Scientist: The starting design is a 94-residue minibinder against an HTH marR-type domain-containing protein from Actinomycetes.

Target: MHPAPSIAASLGVIVSRGFRTGLYRELTADVAEGLSEATYPVISALERANEPVSAAALAPVVGLDRSVVSRRAAALIDAGLVTSTPGHDDRRQALLALTAAGARAVEETRRRLDAAVARQLQGWSSSEQEQFASLLARFTATPLGEAG

Starting binder: SLKEAIKQVLEFVEKLKEYVKNNPNATLDEYKKYLKDLAKNYSSDYEDKVDIFFKEVEFMYKKRGGKLDIQKEMKDFPVEFANDFLQEYQFFLN

The predicted pose of the binder on its target:
């Protein structure tokens, strides 16, 4: 058996919108008002950016249109999880950053993700878990689908 | 087929755009009902996307005391819908 078709099928499951939406719903359930499967991609990207950034800068990172990112950010601002300040060089370009509440909310979603992964790995040997982590990190070191 | 899936997304988006254009005074509940009913003719993924959108819009509507520009939000939705589905499909084509 050739492993590439099998691996590609598994990737299809993980990247599917249904899988991602279900996962994000579990990660965000009852964590904070305004945090949901819809706003999670934006707030998690802000946490990874670790600096104030515009919706335009976030859009390619989250794979959403700029107007969608702006709407999701507005909901997060309304919820007190994100703050907006005018850009230094362009006052029309709002810069987005996490509030303390937003940072705590993302931290909780990260703990839930770690727990979900740990549950998925129950029954695996220590060797299998270490191998999977190492091989997956190597696999994702180069973005899949990049023009080669 | 992936081509049929792309065709369905574009069809849904066109029906969505037409409804919004023809119903500028519809309430949030009226938009929600129409789109949820429309999505049932397609797939659970469409229904989920509609549900996610309205969950966000309803939250903002409540948080702002009913002072949300519903027409603006409904005009933005076709772009969001198309972007989410078509980018995923294009990823698999490469």
């Amino acid at each position: 058996m050739h492993p590439a078709p099998s691996i590609a099928a598994s990737l299809g499951v993980i990247v599917s919108r249904g899988f991602r939406t279900g996962l994000y719903r579990e990660l965000t359930a009852d964590v904070a008002e305004g945090l949901s499967e819809a706003t999670y991609p934006v707030i998690s990207a802000l946490e990874r950016a670790n600096e104030p950034v515009s919706a335009a800068a976030l859009a390619p990172v989250v794979g959403l249109d700029r107007s969608v990112v702006s709407r999701r950010a507005a909901a997060l601002i309304d919820a007190g999880l994100v703050t907006s300040t005018p850009g230094h060089d362009d006052r029309r370009q709002a810069l987005l950053a996490l509030t303390a509440a937003g940072a705590r909310a993302v931290e909780e979603t990260r703990r839930r993700l770690d727990a979900a992964v740990a549950r998925q790995l129950q029954g695996w040997s220590s060797s299998e878990q270490e191998q999977f982590a190492s091989l997956l990190a190597r696999f994702t070191a180069t973005p899949l689908g990049e023009a080669g | 087929s992936l081509k049929e899936a792309i065709k369905q997304v574009l069809e849904f988006v066109e029906k969505l755009k037409e409804y919004v254009k023809n119903n500028p005074n519809a309430t949030l509940d009226e938009y929600k009902k129409y789109l949820k009913d429309l999505a049932k003719n397609y797939s659970s993924d469409y229904e989920d996307k509609v549900d996610i959108f309205f969950k966000e819009v309803e939250f903002m509507y409540k948080k702002r005391g009913g002072k949300l520009d519903i027409q603006k939000e409904m005009k933005d939705f076709p772009v969001e819908f198309a972007n989410d589905f078509l980018q995923e499909y294009q990823f698999f084509l490469n």

How does it sit?

Colleague: Mainly on its third and fourth helices. Binder D45 and D84 form salt bridges with target R17, and E56, E73 and E80 with target R71, while binder K63 and R64 pair with target E33 and D78. Every structure and binding effect here is computed, not measured. Each trial mutates the template, the best design so far.

Scientist: What about binder Y46→R with D84→I? Y46 grazes target R17, and D84 pairs with it.

Colleague: Predicted binding is weaker, and no reliable pose emerges. Adding positive charge while removing an acid near an arginine may be unfavorable.

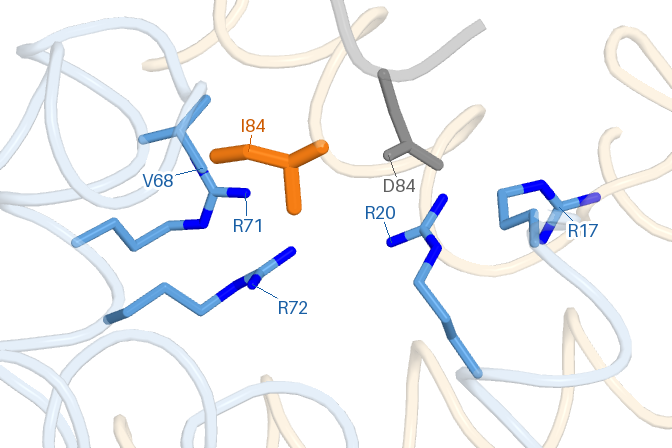
D84→I near target R17 and R72, overlaid on the template's pose, with the old side chain gray, the new one orange and target residues blue. Throughout, dashed lines are the polar contacts of just the one model drawn; the discussion ignores those that don't recur across predictions.

Scientist: And D76→Y with E80→Y? D76 brushes target R71; E80 lies against target V68 and bridges to R71 and R72.

Colleague: The pair is predicted to be neutral. Y76 rests on target S67, V68 and R71, and Y80 on V68 and R72. Aromatic packing may offset the lost salt bridges.

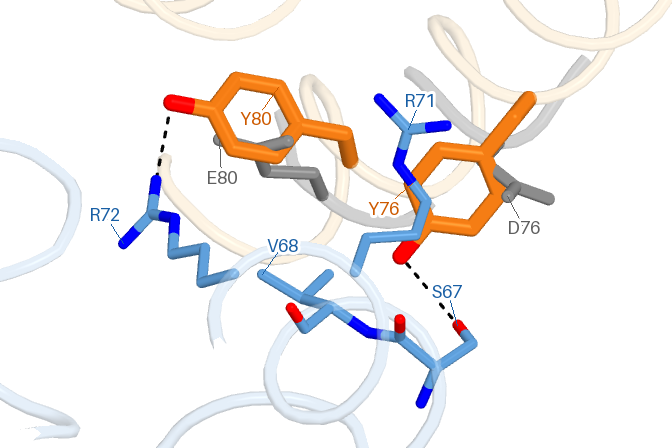
D76→Y and E80→Y beside target S67, V68, R71 and R72.

Scientist: Next come F59→Y and Q87→E. F59 packs against target E33, G34 and A79, while Q87 skims target G63 and L64.

Colleague: This variant is predicted to bind worse. Its placement is uncertain, so I can't tell whether the added hydroxyl or the new charge matters.

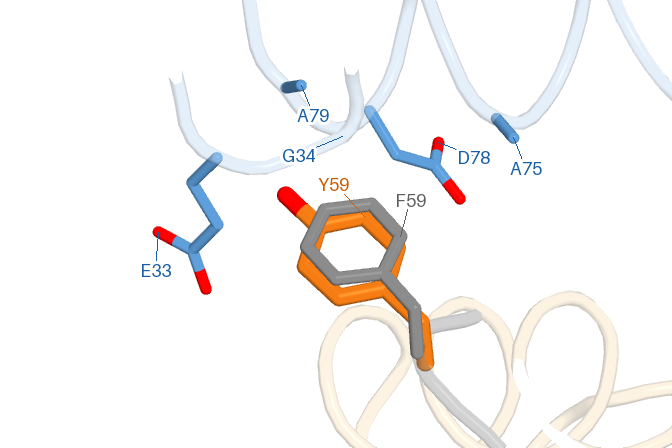
F59→Y among target E33, G34 and A79.

Scientist: Does E80→I with F92→L matter? E80 has those arginine partners, and F92 touches target G12 and V15.

Colleague: Predicted affinity hardly changes. I80 leans on target R71, and L92 makes no lasting contact, suggesting that neither original side chain is essential here.

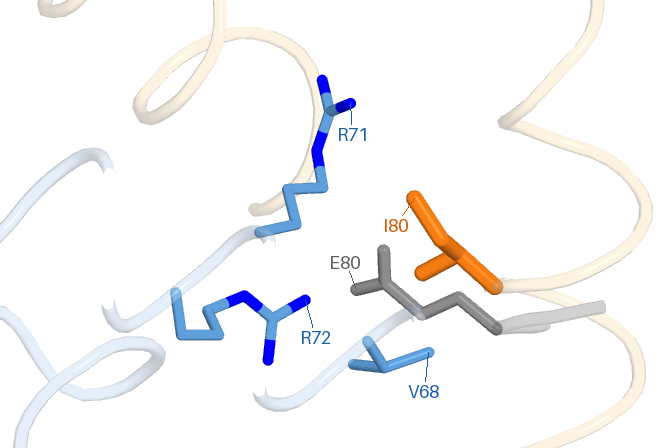
E80→I near target V68, R71 and R72.

Scientist: What happens with K63→L and R64→V, which pair with target E33 and D78, respectively?

Colleague: Predicted affinity decreases, and the complex cannot be modelled reliably. This acidic patch probably prefers positive partners to hydrocarbon side chains.

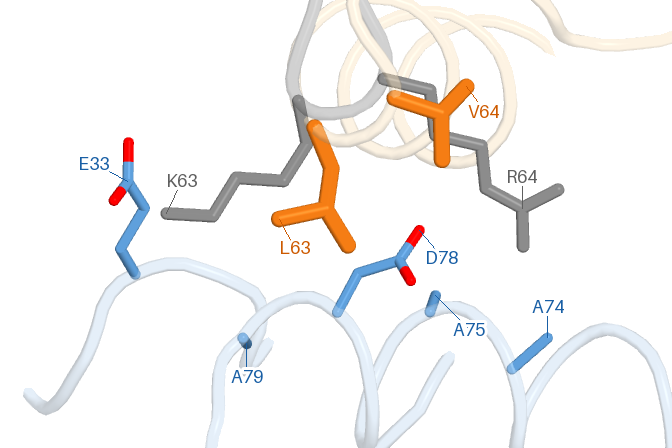
K63→L and R64→V overlaid near target E33 and D78.

Scientist: How about K49→H with F59→L? K49 sits near the like-charged target R72, and F59 covers target E33, G34 and A79.

Colleague: Predicted binding stays about level. H49 touches target R17, L59 keeps only E33, and binder D84 switches from R17 to R72. Reduced repulsion might balance reduced packing.

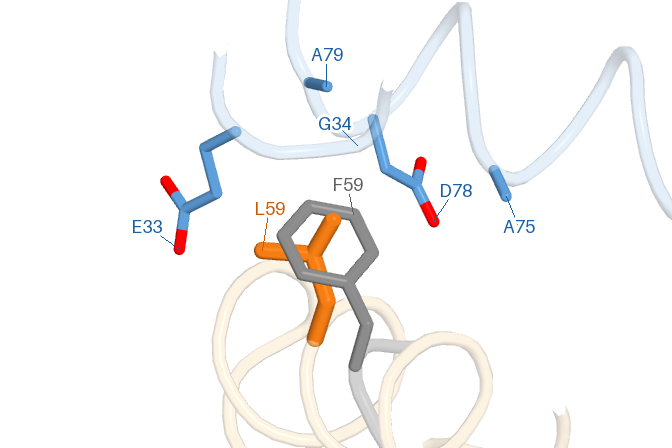
F59→L near target E33, G34 and A79.

Scientist: Now F59→Y, at that same patch, comes with E56→D. E56 bridges to target R71.

Colleague: The combination is predicted to be deleterious, with no dependable pose. Aspartate may be too short. Tyrosine at 59 is also suspect again, though it is never tested alone.

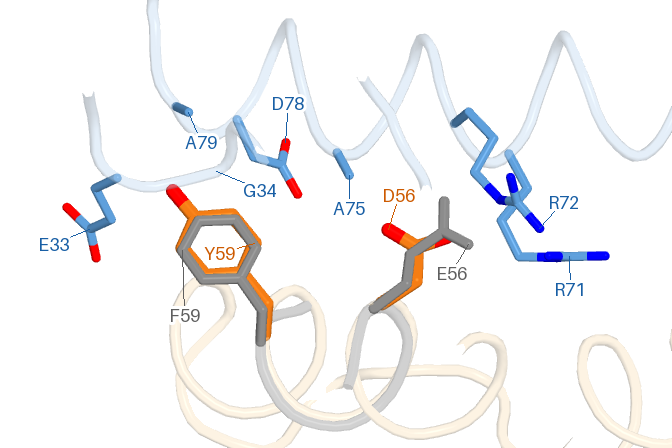
E56→D and F59→Y near target E33, G34, R71 and A79.

Scientist: And E73→P with E88→D? E73 pairs with target R71; E88 touches target S16 and hydrogen-bonds to the R17 backbone.

Colleague: That is expected to be a weaker binder, and its position is unresolved. Proline could disturb the fourth helix, and aspartate has less reach than glutamate.

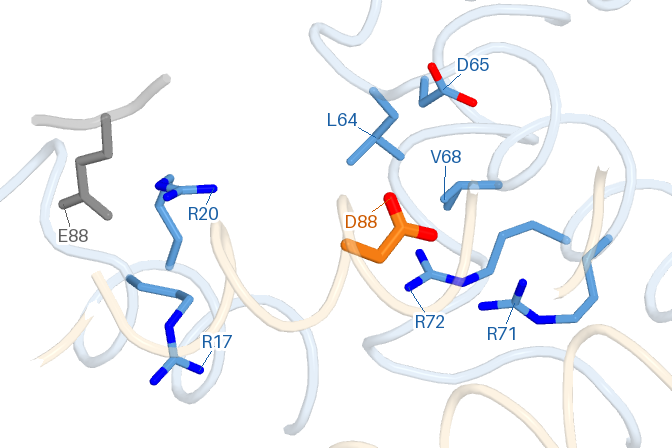
E88→D overlaid near target R17 and R20.

Scientist: What of I52→A with E56→K? I52 rests on target E37 and A38, and E56 pairs with R71.

Colleague: Predicted binding is weaker, again without a trustworthy pose. Alanine likely gives up packing, while lysine would bring positive charge toward an arginine.

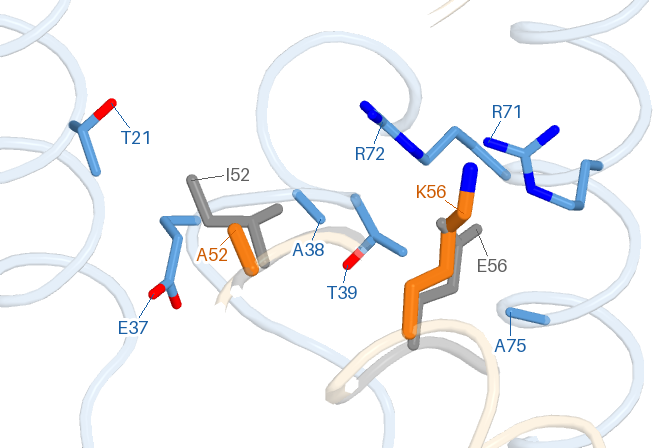
I52→A and E56→K overlaid near target E37, A38 and R71.

Scientist: Then K55→R with E80→W? K55 has no stable contact, and E80 meets target V68, R71 and R72.

Colleague: The change is predicted to be neutral. R55 bridges to target E37 and W80 lies on V68 and R71, but binder I52 leaves E37. Gains and losses may cancel.

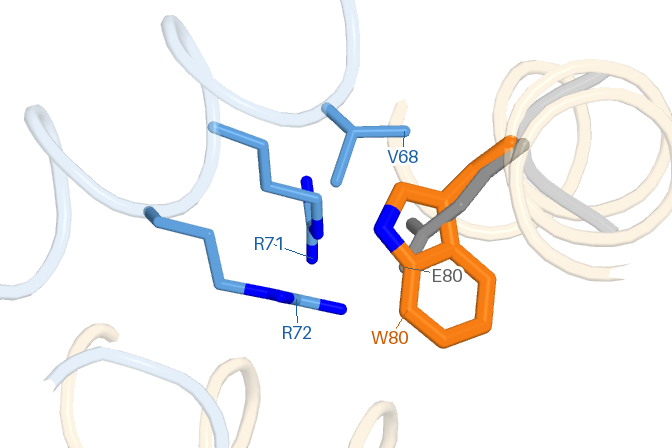
E80→W near target V68, R71 and R72.

Scientist: What about K55→Q with D84→Q? K55 lacks a steady partner, while D84 pairs with target R17.

Colleague: Predicted affinity increases greatly, and this becomes the template. The pose shifts: Q84 hydrogen-bonds to the backbone of target G63 and D65 and packs against L64, D65 and V68. Q55 still has no steady partner. Glutamine's amide, which can donate hydrogen bonds, plausibly suits this loop, though the mutations aren't tested separately.

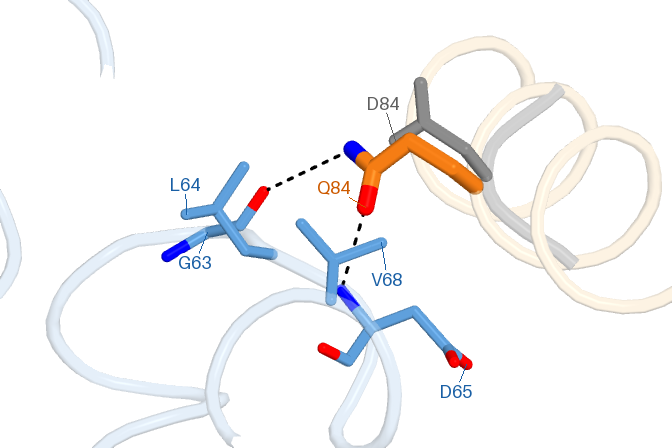
D84→Q beside target G63, L64, D65 and V68.

Scientist: On this template, K49 is near target R17 and I52 touches A38. What do K49→E and I52→E do?

Colleague: The variant is predicted to bind worse. E49 bridges to target R17 and E52 to R25, but E52 also presses against the acidic E37. That repulsion may outweigh the new pairings.

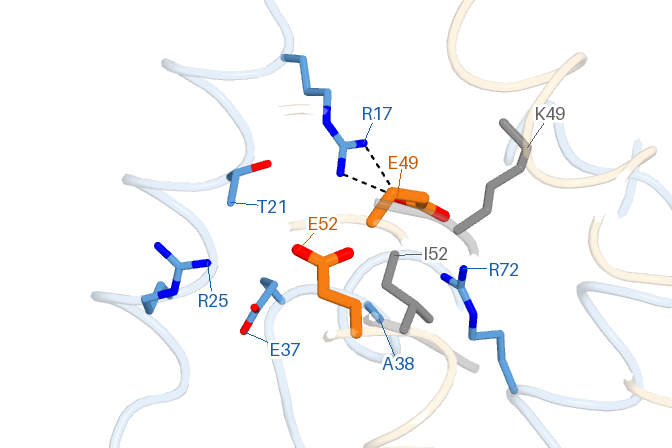
K49→E and I52→E near target R17, R25 and E37.

Scientist: And E56→N with K63→A? E56 now bridges to target R71 and R72; K63 pairs with E33 and touches D78.

Colleague: Predicted binding is much weaker, and no convincing pose remains. Both mutations remove salt bridges, and the shorter replacements probably offer little packing in return.

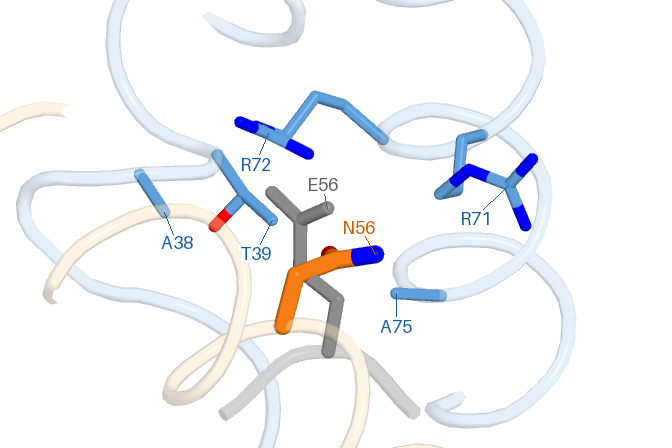
E56→N near target R71 and R72.

Scientist: At those same positions, with the same starting contacts, what about E56→V and K63→R?

Colleague: This is expected to be a far stronger binder, and it takes over as template. V56 packs against target R71 and R72. R63 keeps the E33 salt bridge and hydrogen-bonds to the backbone of D78 and A79, while binder Q55 now bonds to target S36 and E37. Valine may suit the arginines' hydrocarbon stems, and arginine offers more donors than lysine, but neither mutation is isolated.

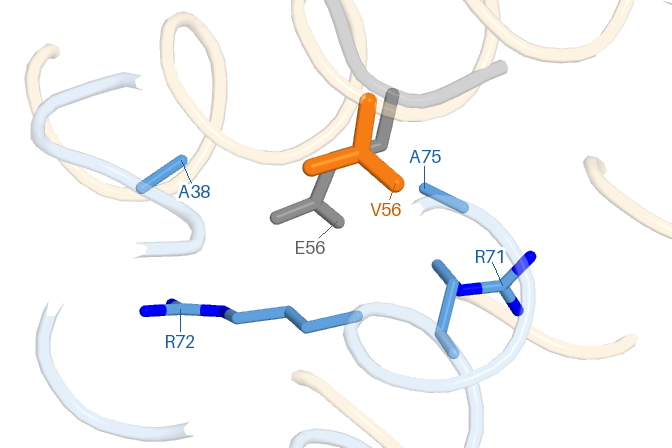
E56→V beside target R71, R72 and A75.

Scientist: Next are R63→H and Q84→D. R63 holds target E33, D78 and A79, and Q84 grips the G63–D65 loop.

Colleague: Predicted affinity decreases. Both replacements only graze the target, and their predecessors' hydrogen bonds vanish. Histidine probably lacks the reach and charge, while aspartate cannot donate as glutamine does.

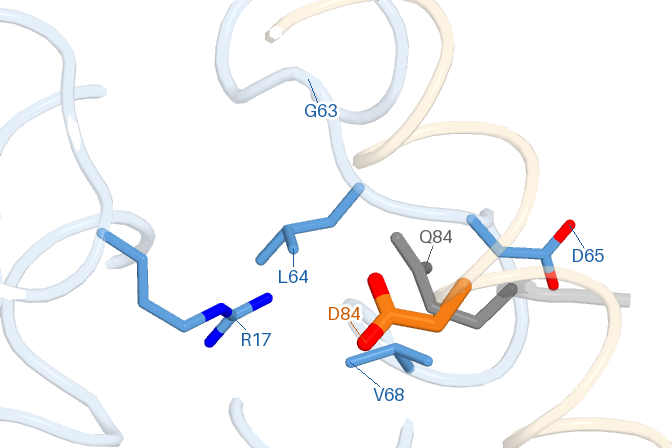
Q84→D near target G63, L64, D65 and V68.

Scientist: What about K49→E with I52→M? K49 still faces target R17, and I52 touches A38.

Colleague: The pair is predicted to be beneficial and is carried forward. E49 bridges to target R17 and R72, although binder D45 loses its R17 salt bridge. M52 packs against E37 and A38. Comparison with the earlier K49→E trial suggests that 52 is better uncharged, though the templates differ.

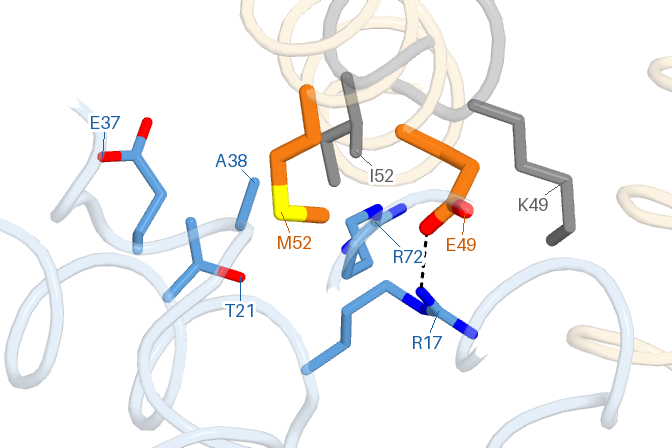
K49→E and I52→M near target R17, E37, A38 and R72.

Scientist: And R64→Y with E80→Y? R64 pairs with target D78; E80 hydrogen-bonds to S67, touches V68 and bridges to R71.

Colleague: Predicted binding is far weaker. Y64 hydrogen-bonds to target D78 and Y80 to R72, but the salt bridges go, as does binder F53's packing on R71. Tyrosine at 80 is tolerated earlier, so losing R64 may matter more, although the pose has since shifted.

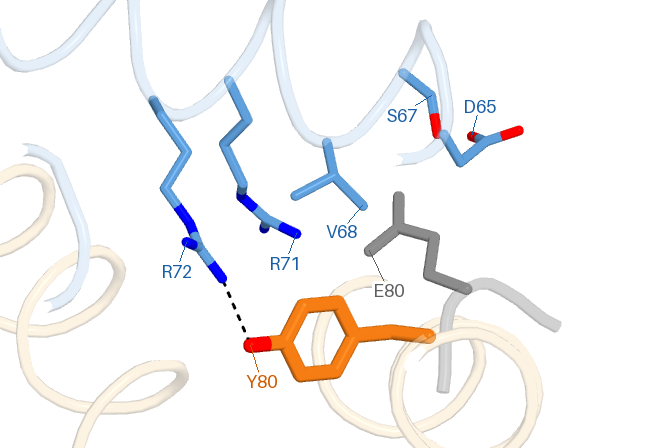
E80→Y near target S67, V68, R71 and R72.

Scientist: Which design comes out best overall?

Colleague: The one carrying K49→E, I52→M, K55→Q, E56→V, K63→R and D84→Q. It is predicted to bind far better than the start, with a confidently modelled interface.

Final binder: SLKEAIKQVLEFVEKLKEYVKNNPNATLDEYKKYLKDLAKNYSSDYEDEVDMFFQVVEFMYKRRGGKLDIQKEMKDFPVEFANQFLQEYQFFLN

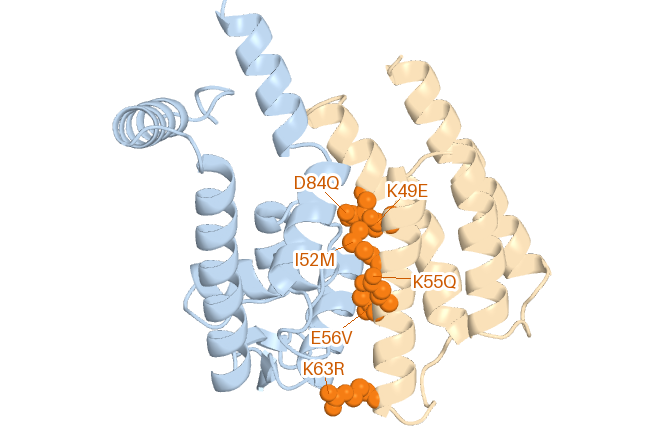
The final complex, with the target pale blue, the binder pale orange and side chains differing from the start as orange spheres.

Scientist: So what does this target want from a binder?

Colleague: The predictions favor acids facing its arginines, with binder E49 at target R17 and R72, E88 at R17 and R20, and E73 and E80 at R71. They favor basic R63 and R64 opposite target E33 and D78. Between these charges, nonpolar M52, F53, V56, F59 and M60 supply packing. Glutamine suits 84, against the backbone of target D65, and 55, beside S36 and E37. Position 80 accepts hydrophobic replacements on the starting template.

They disfavor removing positive charge at 63 or 64, an acid at 52, aspartate, asparagine or lysine at 56, tyrosine at 59 and proline at 73. Since every trial pairs mutations, each individual preference remains an inference.